Interviewer: A methionine juts from a helix at this site, between a proline-bearing loop and a tyrosine. The target is a DUF59 domain-containing protein from Nitrososphaerota, and the binder is a nanobody, numbered sequentially rather than by an antibody scheme.

Target sequence: MDKEKVLDQIWENLSYVIDPEVGVSILDLNLVQKLELSDDGTVNIEVRMTTPACPAMLAYQLANDVVEALKKVPEVKKINFKLLDHYMADQINEAIKESLEEKPA

Starting nanobody: QVQLAETGGGLVQPGGARTLSCAASESLFSMVISGWYRQAPGKPRELVAEIFNDGATLYGDSLKGRFTISRDNAANTVNLQMNNLAPEDTALYYCNALTRRGGKYHTYWGQGTQVTVSS

Backbone model:
């Protein structure tokens, strides 16, 4: 794969993901703490919350929106996602596993 | 479509207690997160409590340990026990839930139940 082109596509898709509490792109807030693309199409991504006490429903929505944005990139075959800096991070990371196991369309 | 219906609101005296109940039209097991929010006139809606399908809970900062969220799986309800109520707890209380279906999440809100604490 052309990793530079795929990474550009990944970053473009992530730019449309909005932090539902703040109302701006997660990229403008620098919430993406790690983004790695492997030659086999595996993405490792870590995203932080701006507020550890924000409603867990909003944090789940954000996590799901990130995962769905990555699934739209055809070259992405597997996603390893981790939410950081939230009081309920463990529960959210467990809850998102179903979405991580669903294959991209 | 999930329908949520709140009951248990009404007028209560300061220091009193009240249990709000949220009945769901679908099984609570299909809900990733359920919760209670409240909104007083002229103020933004605020989180009161959330409960995950695994039973873990998160509470809003302003409650001082007076409120408890729980699930009753037999009744298929999400309940909010409110103790030591004060006039600042006067608000319209909303139940909500988040489900995930077909790769997408959906959120649902009830119409709300009014709790009024007399001063």
């Amino acid at each position: 794969m052309d990793k530079e082109k795929v990474l550009d596509q990944i970053w473009e898709n992530l730019s449309y993901v909005i932090d539902p509490e703040v109302g701006v792109s997660i990229l403008d807030l620098n919430l993406v703490q790690k983004l790695e693309l492997s030659d086999d199409g595996t993405v490792n991504i870590e995203v932080r919350m701006t507020t550890p006490a924000c409603p867990a429903m909003l944090a789940y929505q954000l996590a799901n929106d990130v995962v769905e944005a990555l699934k739209k990139v055809p070259e992405v075959k597997k996603i390893n996602f981790k939410l950081l800096d939230h009081y309920m991070a463990d529960q959210i990371n467990e809850a998102i596993k179903e979405s991580l196991e669903e294959k991209p369309a | 479509q999930v329908q949520l219906a709140e009951t248990g609101g009404g007028l209560v005296q300061p220091g009193g207690a009240r249990t709000l109940s949220c009945a769901a039209s679908e099984s609570l097991f299909s809900m990733v997160i359920s919760g209670w929010y409240r909104q007083a006139p002229g103020k933004p809606r605020e989180l009161v409590a959330e409960i995950f399908n695994d039973g873990a809970t998160l509470y809003g900062d302003s409650l001082k340990g007076r409120f408890t969220i729980s699930r009753d799986n037999a009744a298929n309800t999400v309940n909010l026990q409110m103790n030591n109520l004060a006039p600042e707890d006067t608000a319209l209380y909303y139940c909500n839930a988040l489900t995930r279906r077909g790769g997408k999440y959906h959120t649902y809100w009830g119409q709300g139940t009014q709790v009024t604490v007399s001063s």

How do they meet?

Designer: That methionine, the target's Met57, lies against binder Ile33, Asn96 and Leu98. CDR2 covers the target's Pro55, Ala56, Met88, Gln91 and Ile92, while CDR3 runs past its Tyr60 to Glu102. All structures and binding effects here come from computation, with no experiment behind them.

Interviewer: What does Y105L do in CDR3?

Designer: Predicted affinity increases, making this the best design so far. Binder Tyr105 touches the target's Gln61 and Asn64 and hydrogen-bonds to Asp65. Leucine gives up that bond but adds target Tyr60, and binder Thr107 and Trp109 reach target Met57. The smaller, nonpolar side chain probably lets CDR3 sit closer to the helix.

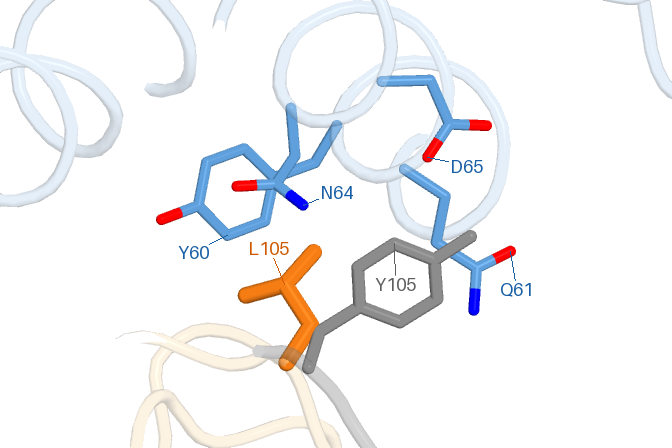
Y105L beside target Tyr60, Gln61, Asn64 and Asp65, with the old side chain gray, the new one orange and target residues blue. Throughout, dashed lines are the polar contacts of just the one model drawn; only those that persist from model to model count as bonds in the text.

Interviewer: And N96K with R100F, also in CDR3?

Designer: This variant is far less likely to bind, by the model, and is dropped. Binder Asn96 grazes target Met57, while Arg100 hydrogen-bonds to target Asn64 and forms a salt bridge with Glu102. Phenylalanine can do neither, and lysine may put a charge beside methionine, but the variant has no reliable placement in which to check.

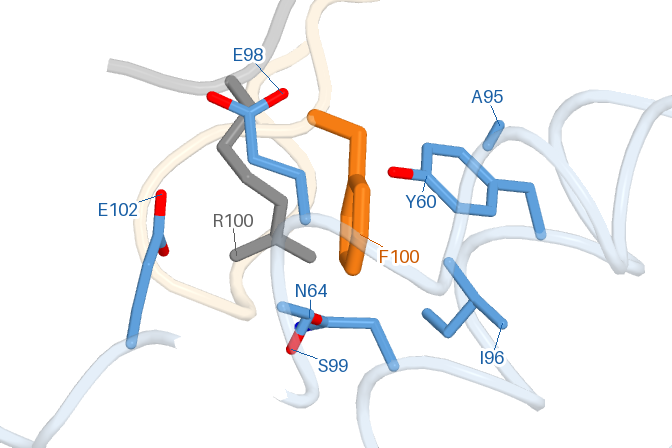
R100F, overlaid on the earlier design's pose, near target Tyr60, Asn64, Glu98, Ser99 and Glu102.

Interviewer: What about A56Y and L58W in CDR2?

Designer: Predicted binding is weaker, so neither stays. Binder Tyr56 adds target Met88 to alanine's contact with Gln91, and Trp58 meets target Tyr87 and Met88 as leucine does. New hydrogen bonds form nearby, but binder Leu47 and Glu50 leave target Pro55, and Glu50 loses its bond to the backbone of target Ala56. The large rings may lever the binder off that loop.

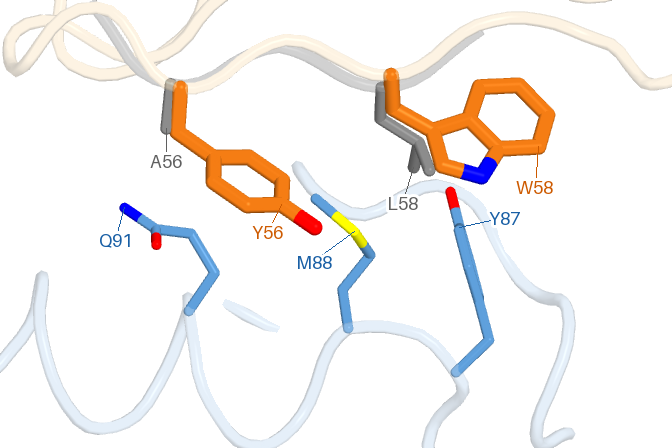
A56Y and L58W near target Tyr87, Met88 and Gln91, with the old binder overlaid on the new pose.

Interviewer: How do G103V and L105I fare in CDR3?

Designer: The pair is predicted to impair binding and is set aside. Binder Val103 reaches target Lys71, where glycine only skims Glu102, and Ile105 keeps leucine's partners. However, binder Leu98 and Thr107 both lose target Gln61. Both new residues branch close to the backbone, and either might strain the loop.

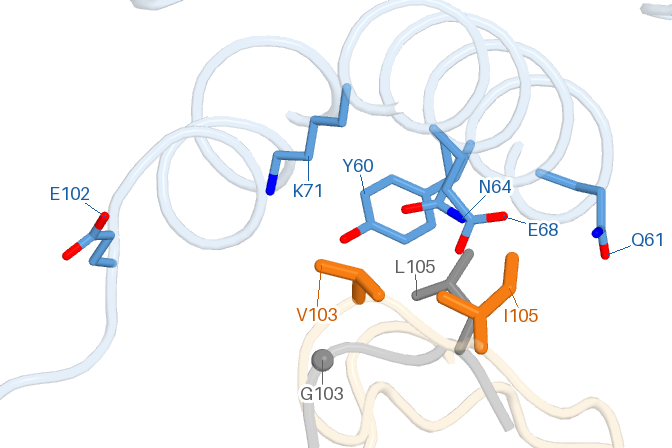
G103V and L105I with target Tyr60, Gln61, Asn64, Glu68, Lys71 and Glu102.

Interviewer: What comes of N53R in CDR2 with T99Y in CDR3?

Designer: Predicted binding is stronger, and both enter the best design so far. Binder Asn53 has no lasting partner, whereas arginine forms a salt bridge with target Glu98. Binder position 99 makes no consistent target contact before or after, and some CDR3 contacts with target Gln61 and Met57 disappear. The charge pair is the likeliest explanation, though neither substitution is tested alone.

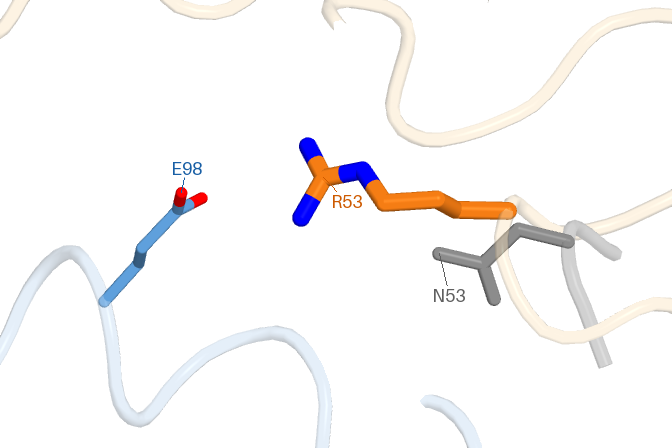
N53R and target Glu98.

Interviewer: Then F52G in CDR2 with R100P?

Designer: Predicted affinity decreases sharply, and the variant is discarded. Binder Phe52 fills the space among target Ala56, Met88, Gln91 and Ile92, while glycine only brushes Met88 and Gln91. Proline loses Arg100's hydrogen bonds and its salt bridges to target Glu68 and Glu102. The whole binder shifts, plausibly because both anchors are gone.

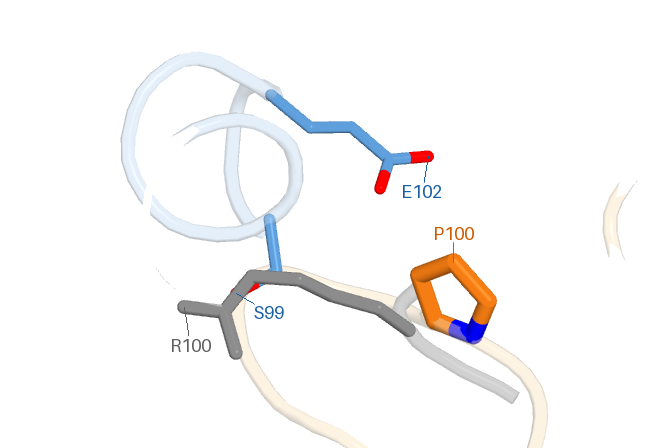
R100P near target Ser99 and Glu102, with the old binder overlaid on the new pose.

Interviewer: And F52L with N96D?

Designer: Predicted binding is much weaker, so these are not kept. Binder Leu52 holds target Met88 and Gln91 but loses Ala56 and Ile92. Binder Asp96 still touches target Met57, now setting a negative charge against a nonpolar side chain. An underfilled hollow, a poorly solvated charge or both could be responsible.

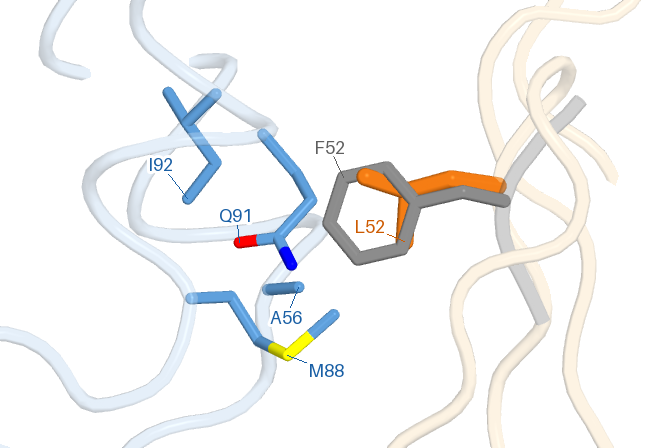
F52L among target Ala56, Met88, Gln91 and Ile92.

Interviewer: What does A56K do alone?

Designer: It is predicted to impair binding, so alanine stays. Binder Lys56 adds target Met88 to the Gln91 contact. Across the interface, binder Arg100 loses its salt bridge to target Glu102, despite new CDR3 hydrogen bonds to target Tyr60 and Gln61. Considering the tyrosine variant too, I infer that bulk here disturbs how the binder sits.

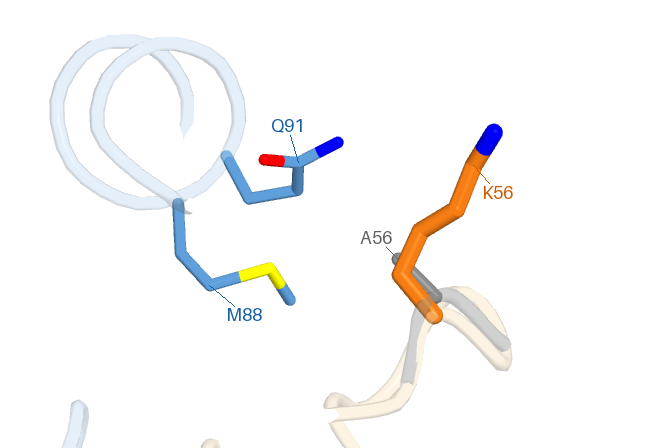
A56K beside target Met88 and Gln91.

Interviewer: How about D54T and L58M in CDR2?

Designer: The variant is more likely to bind, by the model, and becomes the best design so far. Binder Thr54 hydrogen-bonds to target Gln91, which aspartate hardly reaches. Met58 keeps leucine's contact with target Met88 and extends to Ala53 and His86, perhaps because an unbranched chain bends into that gap. Binder Arg100 trades its bond to target Ser99 for one to Tyr60, and Thr107 bonds to target Gln61. The credit belongs to the pair.

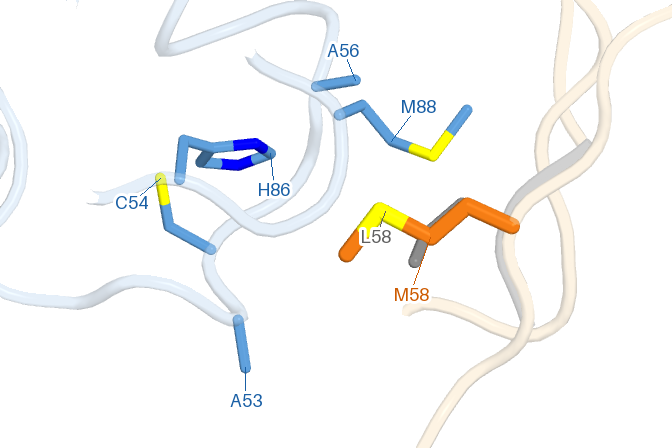
L58M with target Ala53, Cys54, Ala56, His86 and Met88.

Interviewer: What happens with M58L and L105Y?

Designer: Predicted affinity decreases, and the best design so far stands. Both restore starting residues. Binder Leu58 loses target Ala53 and His86, while Tyr105 regains the hydrogen bond to target Asp65 but leaves Tyr60. This fits the idea that close nonpolar contact is worth more here than that bond.

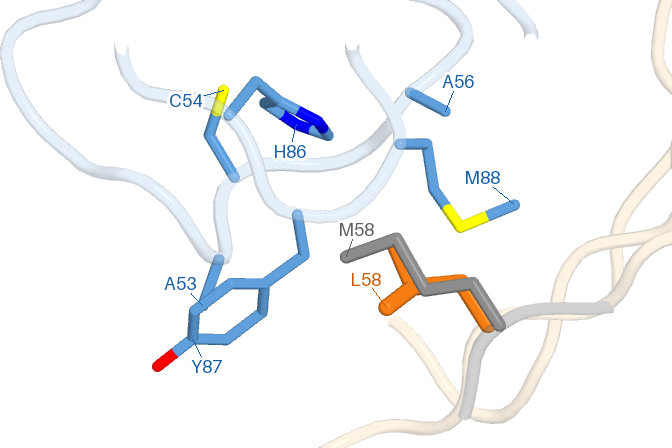
M58L with target Ala53, Cys54, Ala56, His86, Tyr87 and Met88.

Interviewer: And R100S?

Designer: Predicted binding is far weaker, so arginine remains. Binder Arg100 hydrogen-bonds to target Tyr60 and Asn64, lies along Glu98 and Ser99, and pairs its charge with Glu102. Serine offers only a hydrogen bond to Glu102, and binder Leu105 and Thr107 lose target Gln61. This substitution isolates the position and suggests that arginine's reach and charge brace CDR3 between the helices.

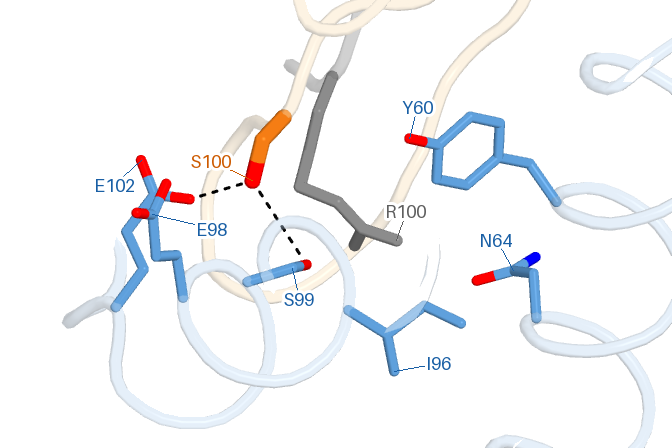
R100S with target Tyr60, Asn64, Ile96, Glu98, Ser99 and Glu102.

Interviewer: What about G103N?

Designer: Predicted affinity is about the same, and glycine is retained. Binder Gly103 skims target Glu68 and Glu102, and asparagine comes only fleetingly near Asn64, Glu68 and Lys71. The position seems peripheral.

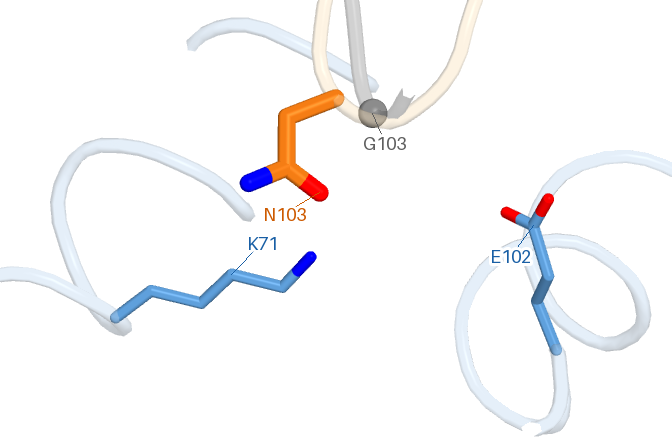
G103N near target Lys71 and Glu102.

Interviewer: How do F52I and R53K turn out?

Designer: The variant is less likely to bind, by the model, and is not adopted. Binder Ile52 only loosely meets the target residues that phenylalanine presses against, and Lys53 lacks arginine's salt bridge to target Glu98. Keeping the general chemistry evidently falls short: the flat ring, arginine's broad charged tip or both may matter.

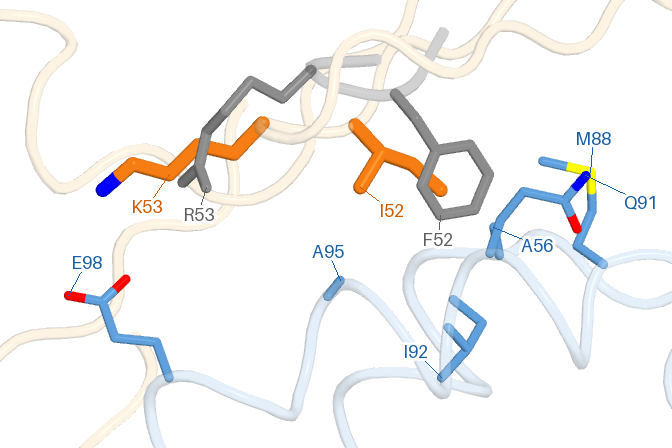
F52I and R53K with target Ala56, Met88, Gln91, Ile92, Ala95 and Glu98.

Interviewer: And T57I in CDR2?

Designer: Predicted binding is essentially unchanged, and threonine stays. Either side chain at binder position 57 only grazes target Met88, so the extra nonpolar surface probably has little to cover.

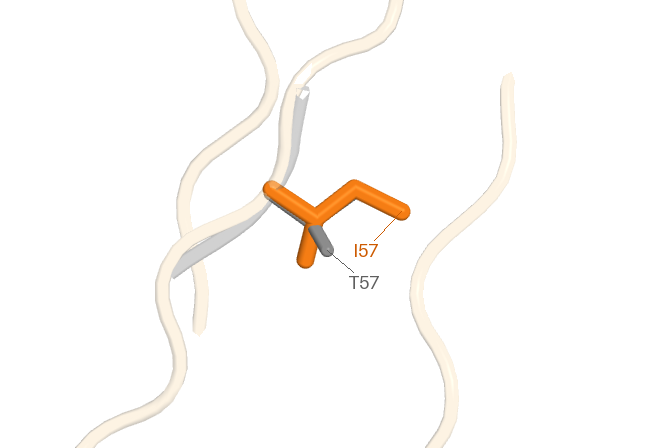
T57I, with no target residue close enough to be drawn.

Interviewer: What of I33V in CDR1 with G103N?

Designer: Together they are predicted to impair binding, and both are dropped. Binder Ile33 touches target Ala56, Met57 and Tyr60, but the shorter valine keeps only Met57. Asn103 again makes just glancing contacts. Since G103N alone changes little, the loss probably comes from valine.

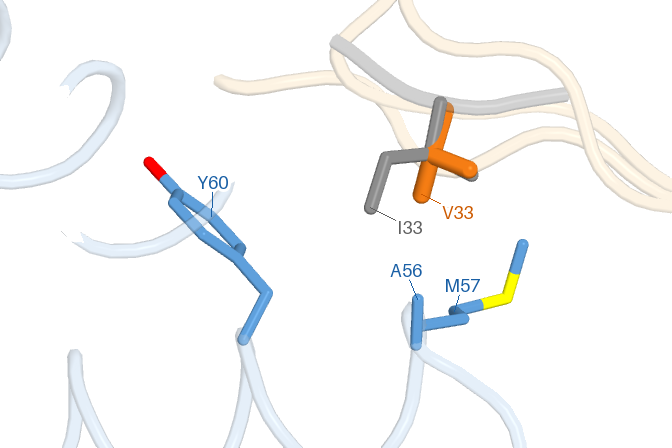
I33V against target Ala56, Met57 and Tyr60.

Interviewer: And E50D with T54M, both in CDR2?

Designer: Predicted affinity decreases, so neither is carried forward. Binder Glu50 touches target Pro55 and hydrogen-bonds to the backbone of Ala56 and Met57 at the start of their helix, a natural place for a carboxylate. The shorter aspartate holds only target Ala56. Binder Met54 also loses threonine's bond to target Gln91 and finds no regular partner. Either loss could account for the result.

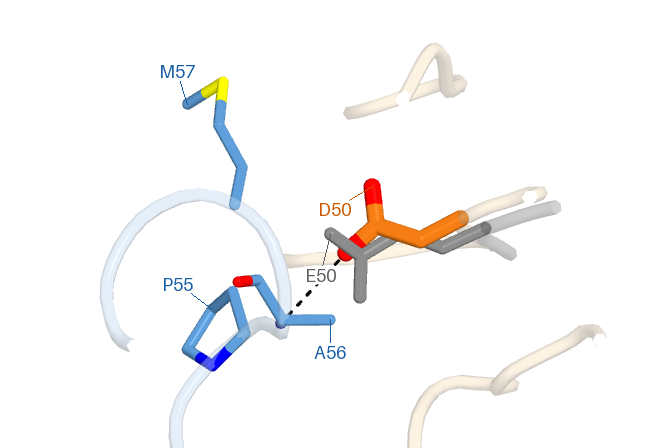
E50D beside target Pro55, Ala56 and Met57.

Interviewer: What do V32L in CDR1 and G103K do?

Designer: Predicted binding is weaker, and the variant is set aside. Binder Leu32 rests against target Tyr60 as valine does, while Lys103 passes near target Glu68 without forming a salt bridge. Binder Arg100 loses contact with target Ser99, but these small changes do not clearly explain the outcome.

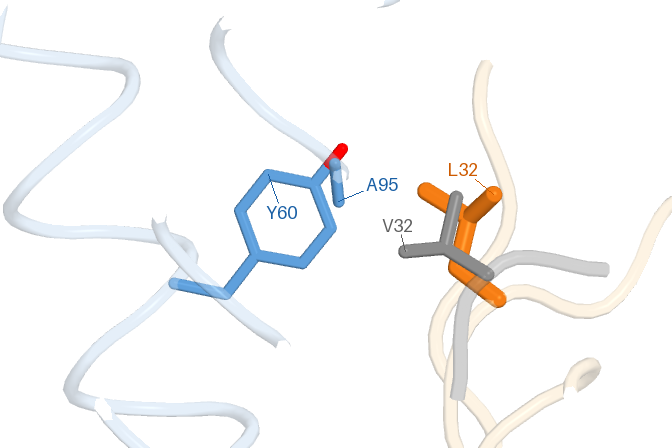
V32L near target Tyr60 and Ala95.

Interviewer: Which design is best overall?

Designer: The one carrying N53R, D54T, L58M, T99Y and Y105L. Its predicted binding is far stronger than the starting nanobody's, and its interface is modelled with confidence.

Final sequence: QVQLAETGGGLVQPGGARTLSCAASESLFSMVISGWYRQAPGKPRELVAEIFRTGATMYGDSLKGRFTISRDNAANTVNLQMNNLAPEDTALYYCNALYRRGGKLHTYWGQGTQVTVSS

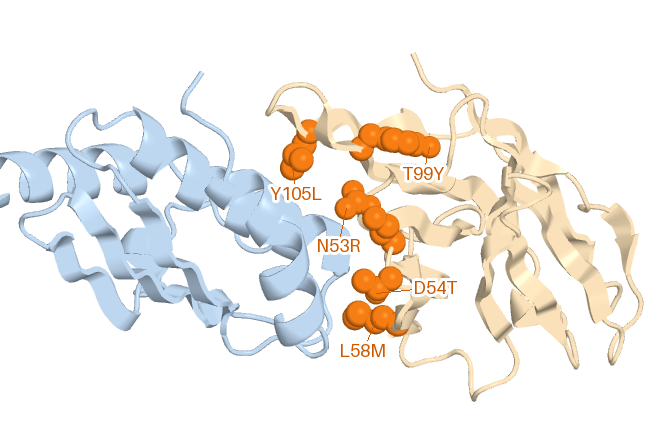
The final complex, with the target pale blue, the binder pale orange and side chains that differ from the start as orange spheres.

Interviewer: What does this target want from a binder?

Designer: The predictions favor close nonpolar cover of the target's Ala56, Met57 and Tyr60, supplied by binder Val32, Ile33, Leu98 and Leu105. Around target Met88 and Gln91, they favor an aromatic ring at binder position 52, a small residue at 56, and threonine at 54 together with flexible methionine at 58.

The polar contacts appear to need reach: binder Glu50 to the backbone of target Ala56 and Met57, Arg53 to target Glu98, and above all Arg100 to target Tyr60, Asn64 and Glu102. The predictions argue against replacing Arg100, shortening binder residues 33, 50 or 52, or enlarging 56. Charge at binder position 96 is also suspect, though it appears only alongside other substitutions, and the changes tried at 57 and 103 bring no predicted gain.